Target: peroxiredoxin from Alphaproteobacteria, possibly a single domain of it: MIKKNFNSDYLIISFSKDFYKFHYALTLASSLRAINKNVSVFISGYSCNFIKKNWKCYDEKKIYKKLELKNMSSIEELFLYCKELEVKTFYCETALEFLNISSKDITNLIDIKPISMYSILNSNKQGEIIFI

Starting minibinder, the first reference: SIERQIAMVKKIAKFIGDDEDAKKIVALLKKMHETGQSDASLFRMLRHFLGDNPELINALIEAVKAE

Predicted structure:
């Protein structure tokens, strides 16, 4: 039997409605992968608005404009880094339902798979959990 | 070329202290270049992982463009 290792060194749970916290969750995830740590990101709560194609209207403080002015990576660039660095990315189905988000509204920039909170915790029993 | 890729890996590895980590950054740099990302996008990516080191960053961008 081939045993697939689903345990990550880090599980980052992104909950906040603050766009800059979401940007930092992906910054943390991509940076951990770049130093050879296994990383999963679980996008839950209000952070699920930021994986929508129209995410800009949920960035209430227009942080994405400040990032652009400072020539810092955009959220879309962070999705690309996470995709290419193999950050495992998941979303909470219950949160999408709560926010009335259709699966067709979700970005195509990275493959984000549905999972329950129980299942992702059960898959990552030994990893560090970071809640943002 | 293989020689250029090895040189890029060694430049990054000297800065971050790990060859395997350096290979990941070089692979991402090459993929972004091959898929048509702008020089500005390459710069932002390299600064994201390597910090504000414009001399190293620009040398890496020149190296990947020479392939």

Every structure and every binding outcome below is a computer prediction; none has been measured.

## Variant 1: M45I

M45I probably impairs binding, and by a wide margin, so the starting design stays the reference. Met45 sits on the binder's third helix, where its side chain rests against the target's Tyr81 and its backbone hydrogen-bonds to the same residue. Ile45 still touches Tyr81, but the backbone bond is gone, and the binder's Phe49 loses its own contact with Tyr81. A likely reason is that the shorter, branched side chain fills the space beside the tyrosine less well.

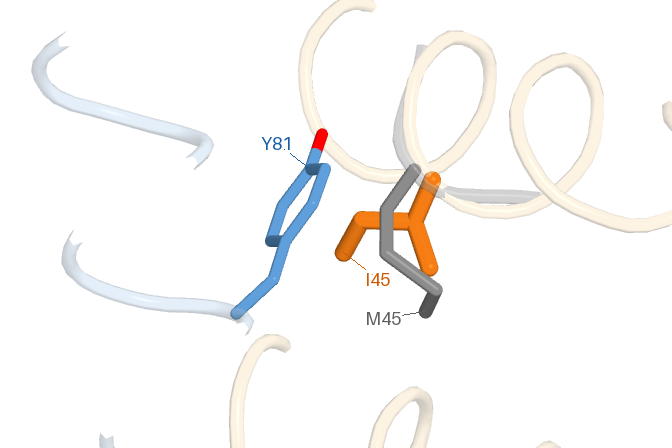
Close-up of M45I with the target's Tyr81; the old side chain is gray, the new one orange and the target blue. These views use one predicted model apiece and draw its polar contacts as dashes; some don't hold up in repeat predictions, and the text doesn't count them.

## Variant 2: R44V

Swapping in R44V is predicted to leave the binder a much weaker partner for the target; the reference is unchanged. Arg44, on helix 3, hydrogen-bonds to the target's Asn71, lies against Asn71 and Met72, and forms a salt bridge with Glu77. With Val44 the model no longer settles on a reliable placement, so there are no new contacts to read. The probable problem is that valine, small and nonpolar, cannot replace arginine's polar link to the acidic Glu77.

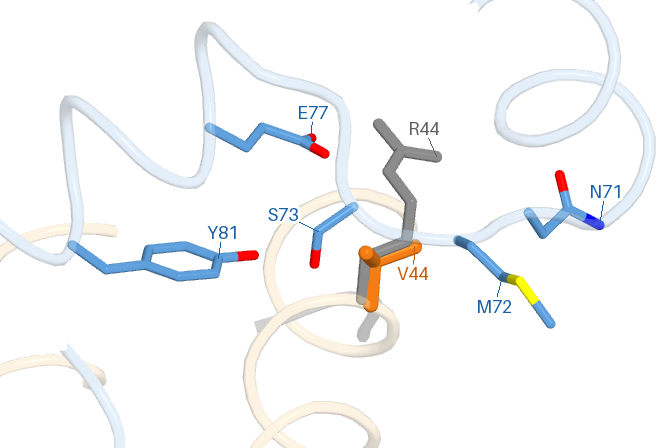
Close-up of R44V with the target's Asn71, Met72, Ser73, Glu77 and Tyr81.

## Variant 3: H48N

If H48N is engineered into this binder, the target is expected to find it an essentially unchanged partner, and the reference stays. His48, on helix 3, touches the target's Thr27 and Tyr81 and hydrogen-bonds to Ser30. Asn48 keeps only the Tyr81 contact. The lost contacts would suggest a penalty, yet none is predicted; perhaps they contribute little in this design.

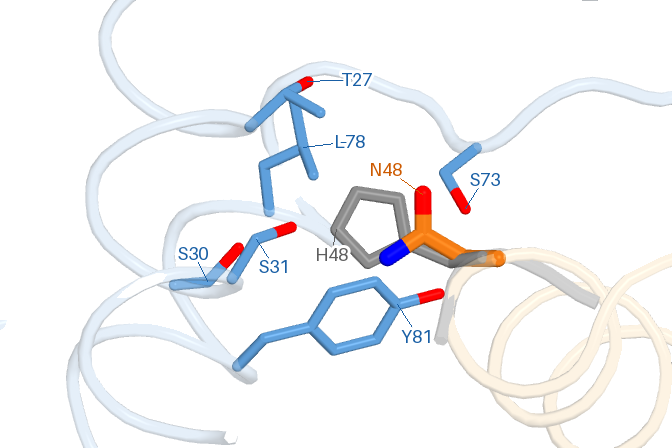
Close-up of H48N with the target's Thr27, Ser30, Ser31, Ser73, Leu78 and Tyr81.

## Variant 4: M45V

Our calculations indicate that M45V disfavors complex formation with the target, plainly though less severely than M45I. The reference is kept. Val45 retains both the contact with the target's Tyr81 and the backbone hydrogen bond to it, while the binder's Phe49 again loses Tyr81. Since the backbone bond survives here, its loss cannot be the whole story at this position. Valine's smaller nonpolar side chain probably covers the tyrosine less fully than methionine does.

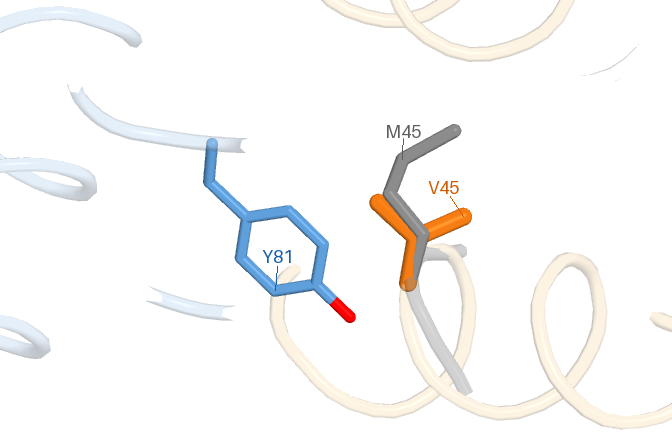
Close-up of M45V with the target's Tyr81.

## Variant 5: L28K

L28K probably impairs binding severely, and the reference does not move. Leu28 lies on helix 2 against the target's Tyr81, Glu84 and Leu85. Lys28 yields no dependable placement of the binder, so its contacts cannot be listed. Lysine's charge might have been expected to suit Glu84, but that does not rescue the variant. The likelier issue is putting a charged group where leucine had met Tyr81 and Leu85 with a nonpolar one.

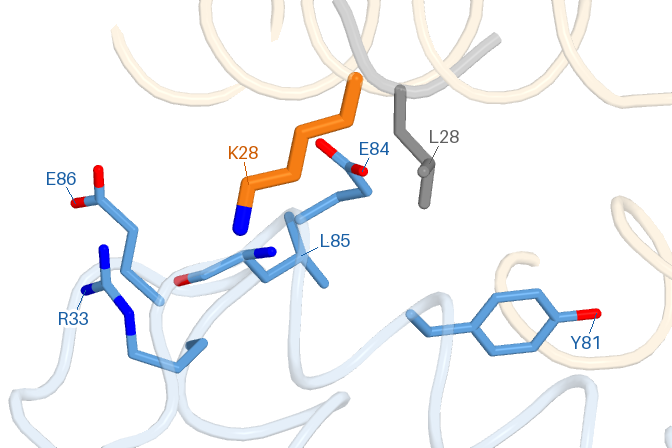
Close-up of L28K, laid onto the earlier design's pose, with the target's Arg33, Tyr81, Glu84, Leu85 and Glu86.

## Variant 6: M45Q

Swapping in M45Q is predicted to leave the binder a far weaker partner, so Met45 remains in the reference. Gln45 keeps the side-chain contact with the target's Tyr81 and the backbone hydrogen bond as well. The one listed loss is nearby, where the binder's Met32 no longer reaches Tyr81. Glutamine is about as long as methionine but polar, so a plausible reading is that this spot needs a nonpolar side chain as well as a long one.

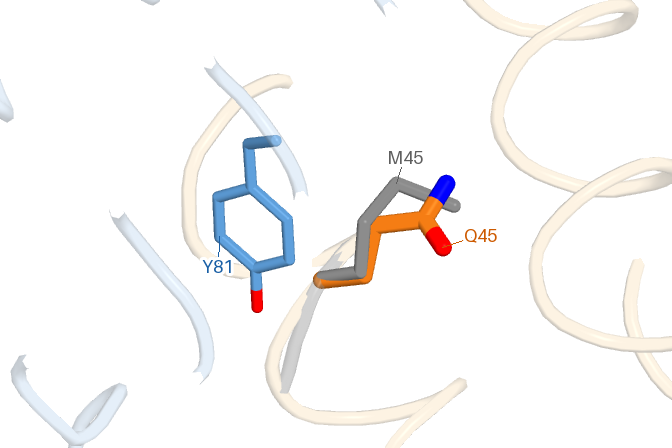
Close-up of M45Q with the target's Tyr81.

## Variant 7: D21A

If D21A is engineered into this binder, the target is expected to find it a tighter partner, and the variant becomes the new reference. Asp21, on helix 2, leans against the target's Ala34 and Ile35. Ala21 has only marginal contact with Ala34 and Asn36, while the binder's Lys24 now also touches Leu85. A gain despite a thinner local contact suggests that the acidic group was poorly matched to nonpolar Ala34 and Ile35.

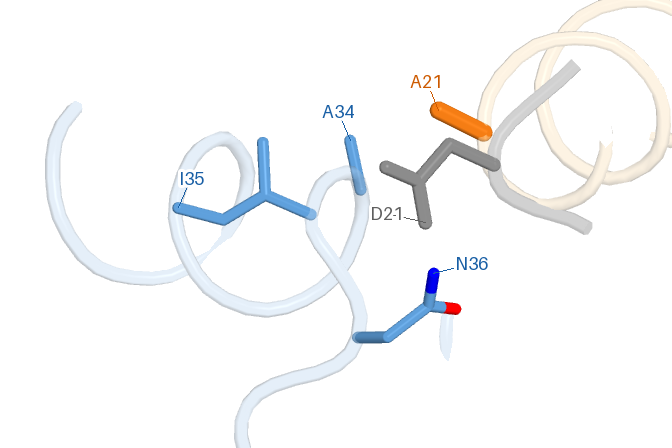
Close-up of D21A with the target's Ala34, Ile35 and Asn36.

## Variant 8: Q5E

Our calculations indicate that Q5E is neutral toward complex formation with the target; the reference with Ala21 stands. Position 5 is on helix 1, and neither Gln5 nor Glu5 holds a steady contact with the target. The swap adds a negative charge, but away from the interface, which fits the absence of any predicted effect.

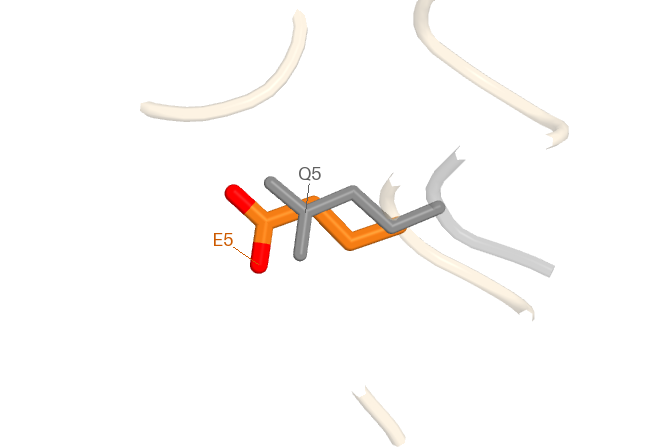
Close-up of Q5E, with no target residue near enough to be drawn.

## Variant 9: Q37F

Q37F probably impairs binding, and the reference is retained. Gln37 sits in a loop, with slight contact to the target's Leu80. Phe37 makes fuller contact with that leucine, and the binder's Lys31 gains a salt bridge with Glu84. On paper both changes look favorable, so the contacts do not explain the predicted loss. An added contact is not always an added benefit.

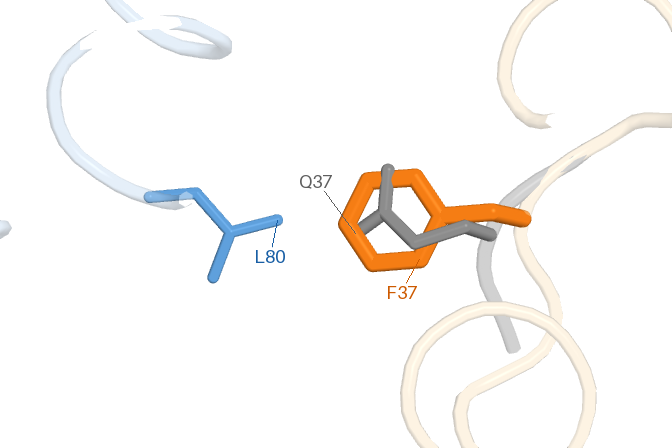
Close-up of Q37F with the target's Leu80.

## Variant 10: M32F

Swapping in M32F is predicted to leave the binder about equally good, and the reference keeps Met32. This helix 2 residue rests on the target's Leu80 and Tyr81, and Phe32 covers the same two residues. Both side chains are large and nonpolar, which probably explains why one can stand in for the other here.

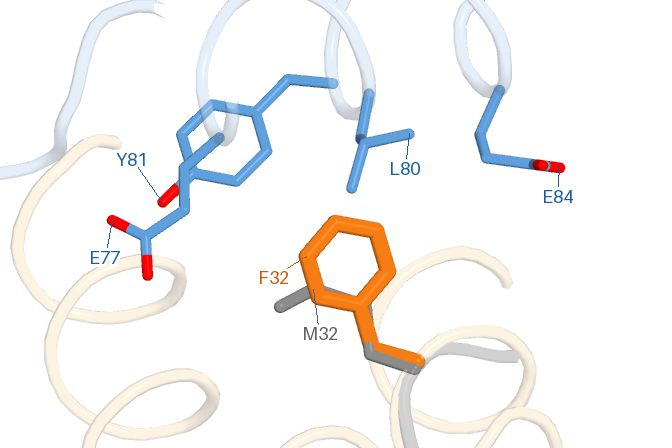
Close-up of M32F with the target's Glu77, Leu80, Tyr81 and Glu84.

## Variant 11: R47H

If R47H is engineered into this binder, the target is expected to find it much the same partner; the reference stays put. The side chain of Arg47, on helix 3, hydrogen-bonds to the backbone of the target's Asn71. His47 has no lasting contact with the target at all. That this costs nothing in the prediction suggests that the arginine's single hydrogen bond adds little.

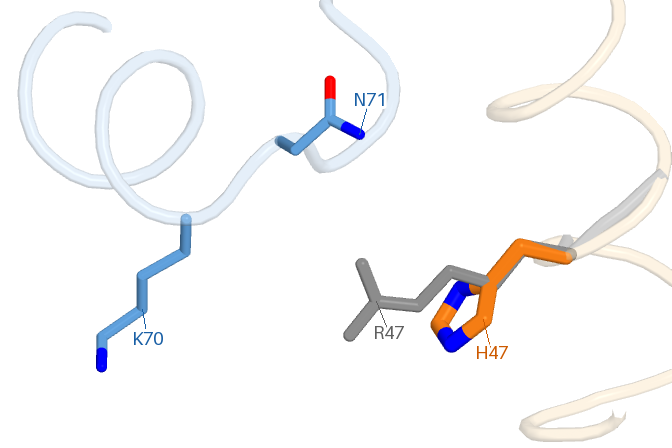
Close-up of R47H with the target's Lys70 and Asn71.

## Variant 12: E20Q

Our calculations indicate that E20Q is neutral toward complex formation with the target, leaving the reference as it was. Glu20, on helix 2, sits at the fringe of the interface near the target's Asn36, and Gln20 loses even that light touch. The binder's Lys24 shifts its contacts, gaining Asn36 and giving up Leu85. With so little contact at stake, removing the negative charge probably matters little.

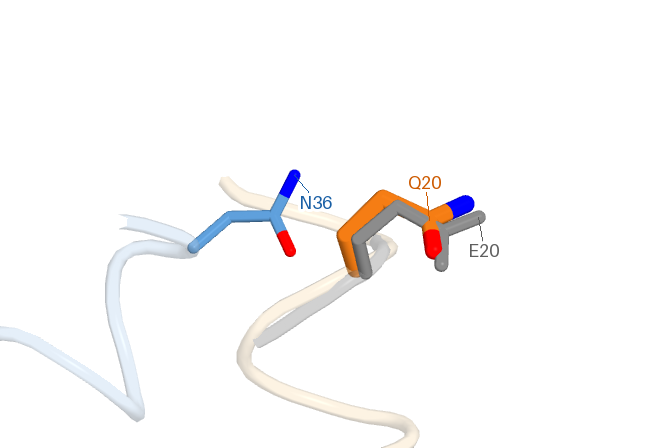
Close-up of E20Q with the target's Asn36.

## Variant 13: R47M

R47M probably makes no difference to binding, and Arg47 stays in the reference. Met47 gives up the hydrogen bond to the backbone of the target's Asn71, keeping only loose contact with Asn71 and Met72. Elsewhere, the binder's Lys24 picks up contact with Asn36. As with R47H, the missing hydrogen bond carries no predicted penalty, so this position appears tolerant of a nonpolar side chain too.

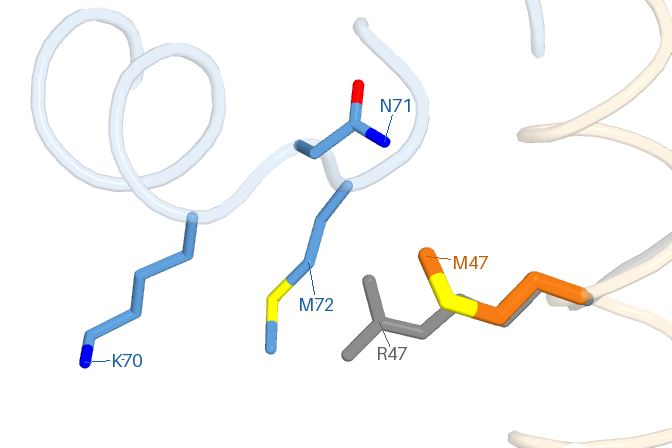
Close-up of R47M with the target's Lys70, Asn71 and Met72.

## Variant 14: R44W

Swapping in R44W is predicted to leave the binder a far weaker partner, and the reference holds. In this reference Arg44 contacts the target's Asn71, Met72, Ser73 and Glu77, hydrogen-bonds to Asn71 and, through its backbone, to Ser73, and keeps its salt bridge with Glu77. Trp44 leaves the binder without a trustworthy placement. Tryptophan offers bulk but no positive charge, so size alone probably cannot make up for the lost salt bridge.

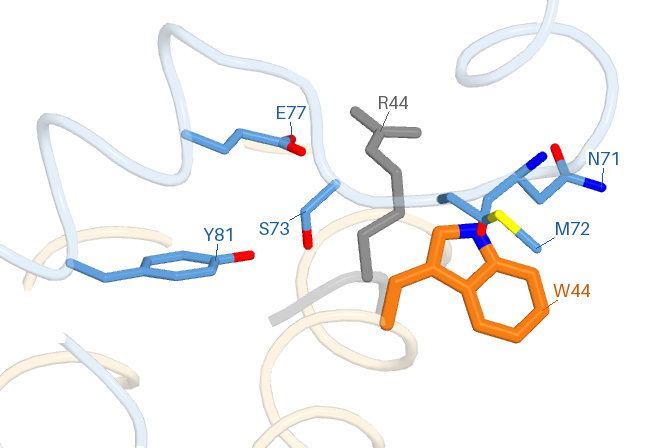
Close-up of R44W with the target's Asn71, Met72, Ser73, Glu77 and Tyr81.

## Variant 15: E20Y

If E20Y is engineered into this binder, the target is expected to find it a looser partner, so the reference keeps Glu20. Tyr20 gains real contact with the target's Asn36. Around it, the binder's Ala21 touches Ala34, and Lys24 and Lys31 form salt bridges with Glu86 and Glu84. Against these gains stands one loss, Lys24's hydrogen bond to Asn36. The contact list does not settle why the balance is unfavorable.

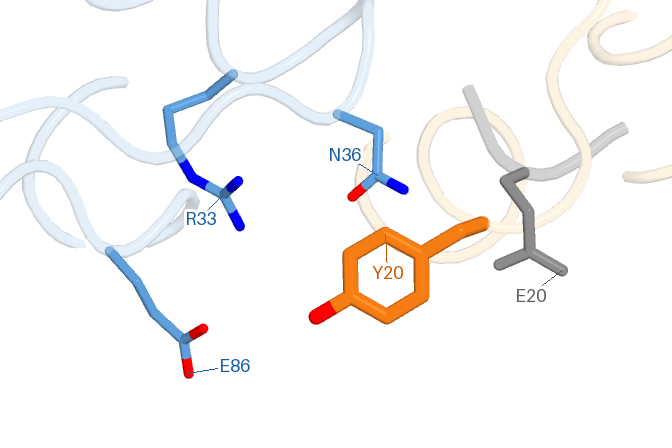
Close-up of E20Y with the target's Arg33, Asn36 and Glu86.

## Variant 16: R47K

Our calculations indicate that R47K favors complex formation with the target, and it joins D21A in the new reference. Lys47 keeps the positive charge, and its side chain hydrogen-bonds to the backbone of both Lys70 and Asn71 on the target, where Arg47 reached only Asn71. The binder's Gln37 also settles against Leu80. The additional hydrogen bond may help, but this is tentative, since losing the original one cost nothing in R47H and R47M.

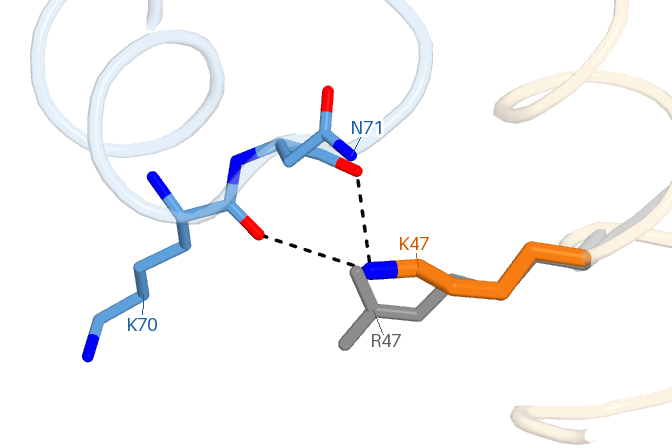
Close-up of R47K with the target's Lys70 and Asn71.

## Variant 17: R44H

R44H probably makes no difference to binding, and the reference retains Arg44. His44 still touches the target's Asn71, Met72, Ser73 and Glu77. It replaces the salt bridge to Glu77 with a hydrogen bond, and its backbone bonds to Ser73, while the hydrogen bond to Asn71 disappears. The binder's Phe49 also loses Tyr81. Unlike the valine and tryptophan variants, this one keeps a polar link to Glu77, which may be why it holds up.

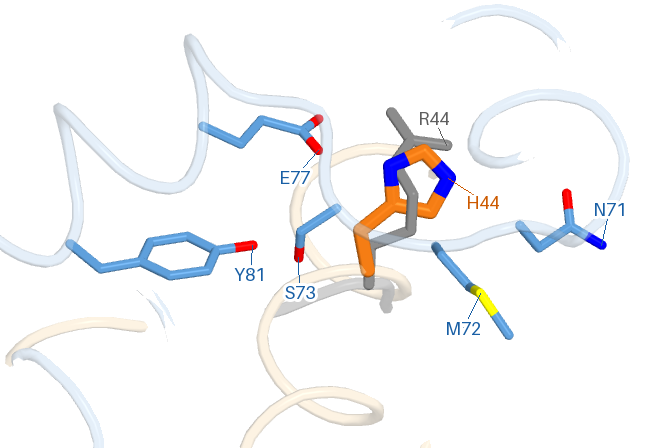
Close-up of R44H with the target's Asn71, Met72, Ser73, Glu77 and Tyr81.

## Variant 18: F49S

Swapping in F49S is predicted to leave the binder a far weaker partner, and the reference is untouched. Phe49, on helix 3, lies against the target's Ser30, Ala34, Tyr81 and Leu85. Ser49 has no steady contact with any of them. Losses spread to the binder's Lys24, Arg44 and Lys47, which give up contacts with Leu85, Ser73 and the Lys70 backbone respectively. Serine is small and polar, so it probably cannot replace the broad nonpolar surface of phenylalanine.

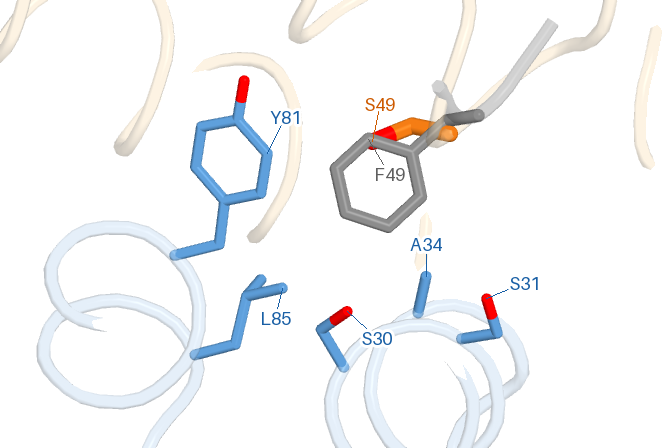
Close-up of F49S with the target's Ser30, Ser31, Ala34, Tyr81 and Leu85.

## Variant 19: L28Q

If L28Q is engineered into this binder, the target is expected to find it a much looser partner, so Leu28 stays. In the current reference Leu28 touches the target's Tyr81 and Glu84; Gln28 keeps Glu84 but loses Tyr81. The binder's Lys24 gains Ala34 but loses its hydrogen bond to Asn36, among other shifts. Together with L28K, this suggests that a polar side chain, charged or not, is a poor substitute for leucine beside Tyr81.

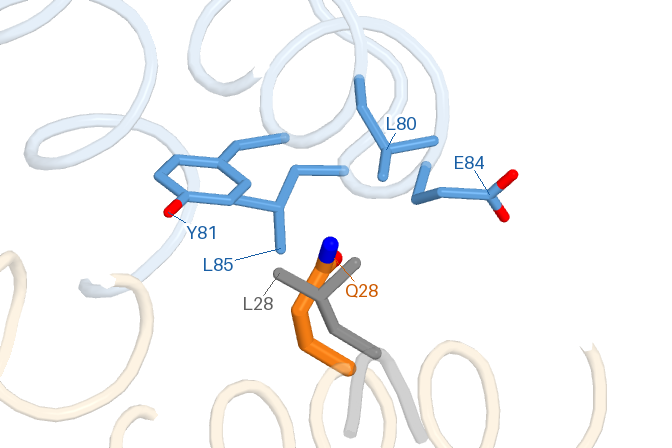
Close-up of L28Q with the target's Leu80, Tyr81, Glu84 and Leu85.

## The best design

The best design carries two swaps, D21A and R47K, and is predicted to bind far better than the starting minibinder.

Final sequence: SIERQIAMVKKIAKFIGDDEAAKKIVALLKKMHETGQSDASLFRMLKHFLGDNPELINALIEAVKAE

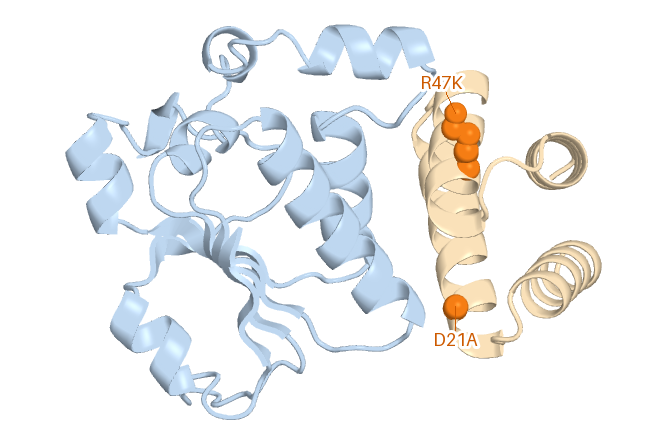
The whole final complex, with the target pale blue, the binder pale orange, and the side chains that differ from the start shown as orange spheres.

## What this target wants from a binder

The predictions favor a nonpolar core built around the target's Tyr81. Binder positions 28, 45 and 49 carry most of it: leucine at 28, a long, unbranched nonpolar side chain such as methionine at 45, and a large aromatic at 49. Polar replacements fare badly at all three, and shortening 45 also hurts. Position 32 belongs to the same patch but accepts either methionine or phenylalanine.

Beside this core, position 44 needs a side chain that can make a polar link to Glu77 while lying along Asn71 to Ser73. Arginine and histidine both serve; valine and tryptophan do not. Position 47 is forgiving, with lysine the predicted favorite over arginine, histidine and methionine.

At the edge near Ala34 and Ile35, a small neutral residue at 21 is favored over an acidic one. Large aromatics at 20 and 37 are best avoided, even though they add contacts. Lys24, Lys31, Ser41 and His48 also meet the target in the final model, but only His48 was varied, and asparagine did about as well there. How much the other three matter remains open.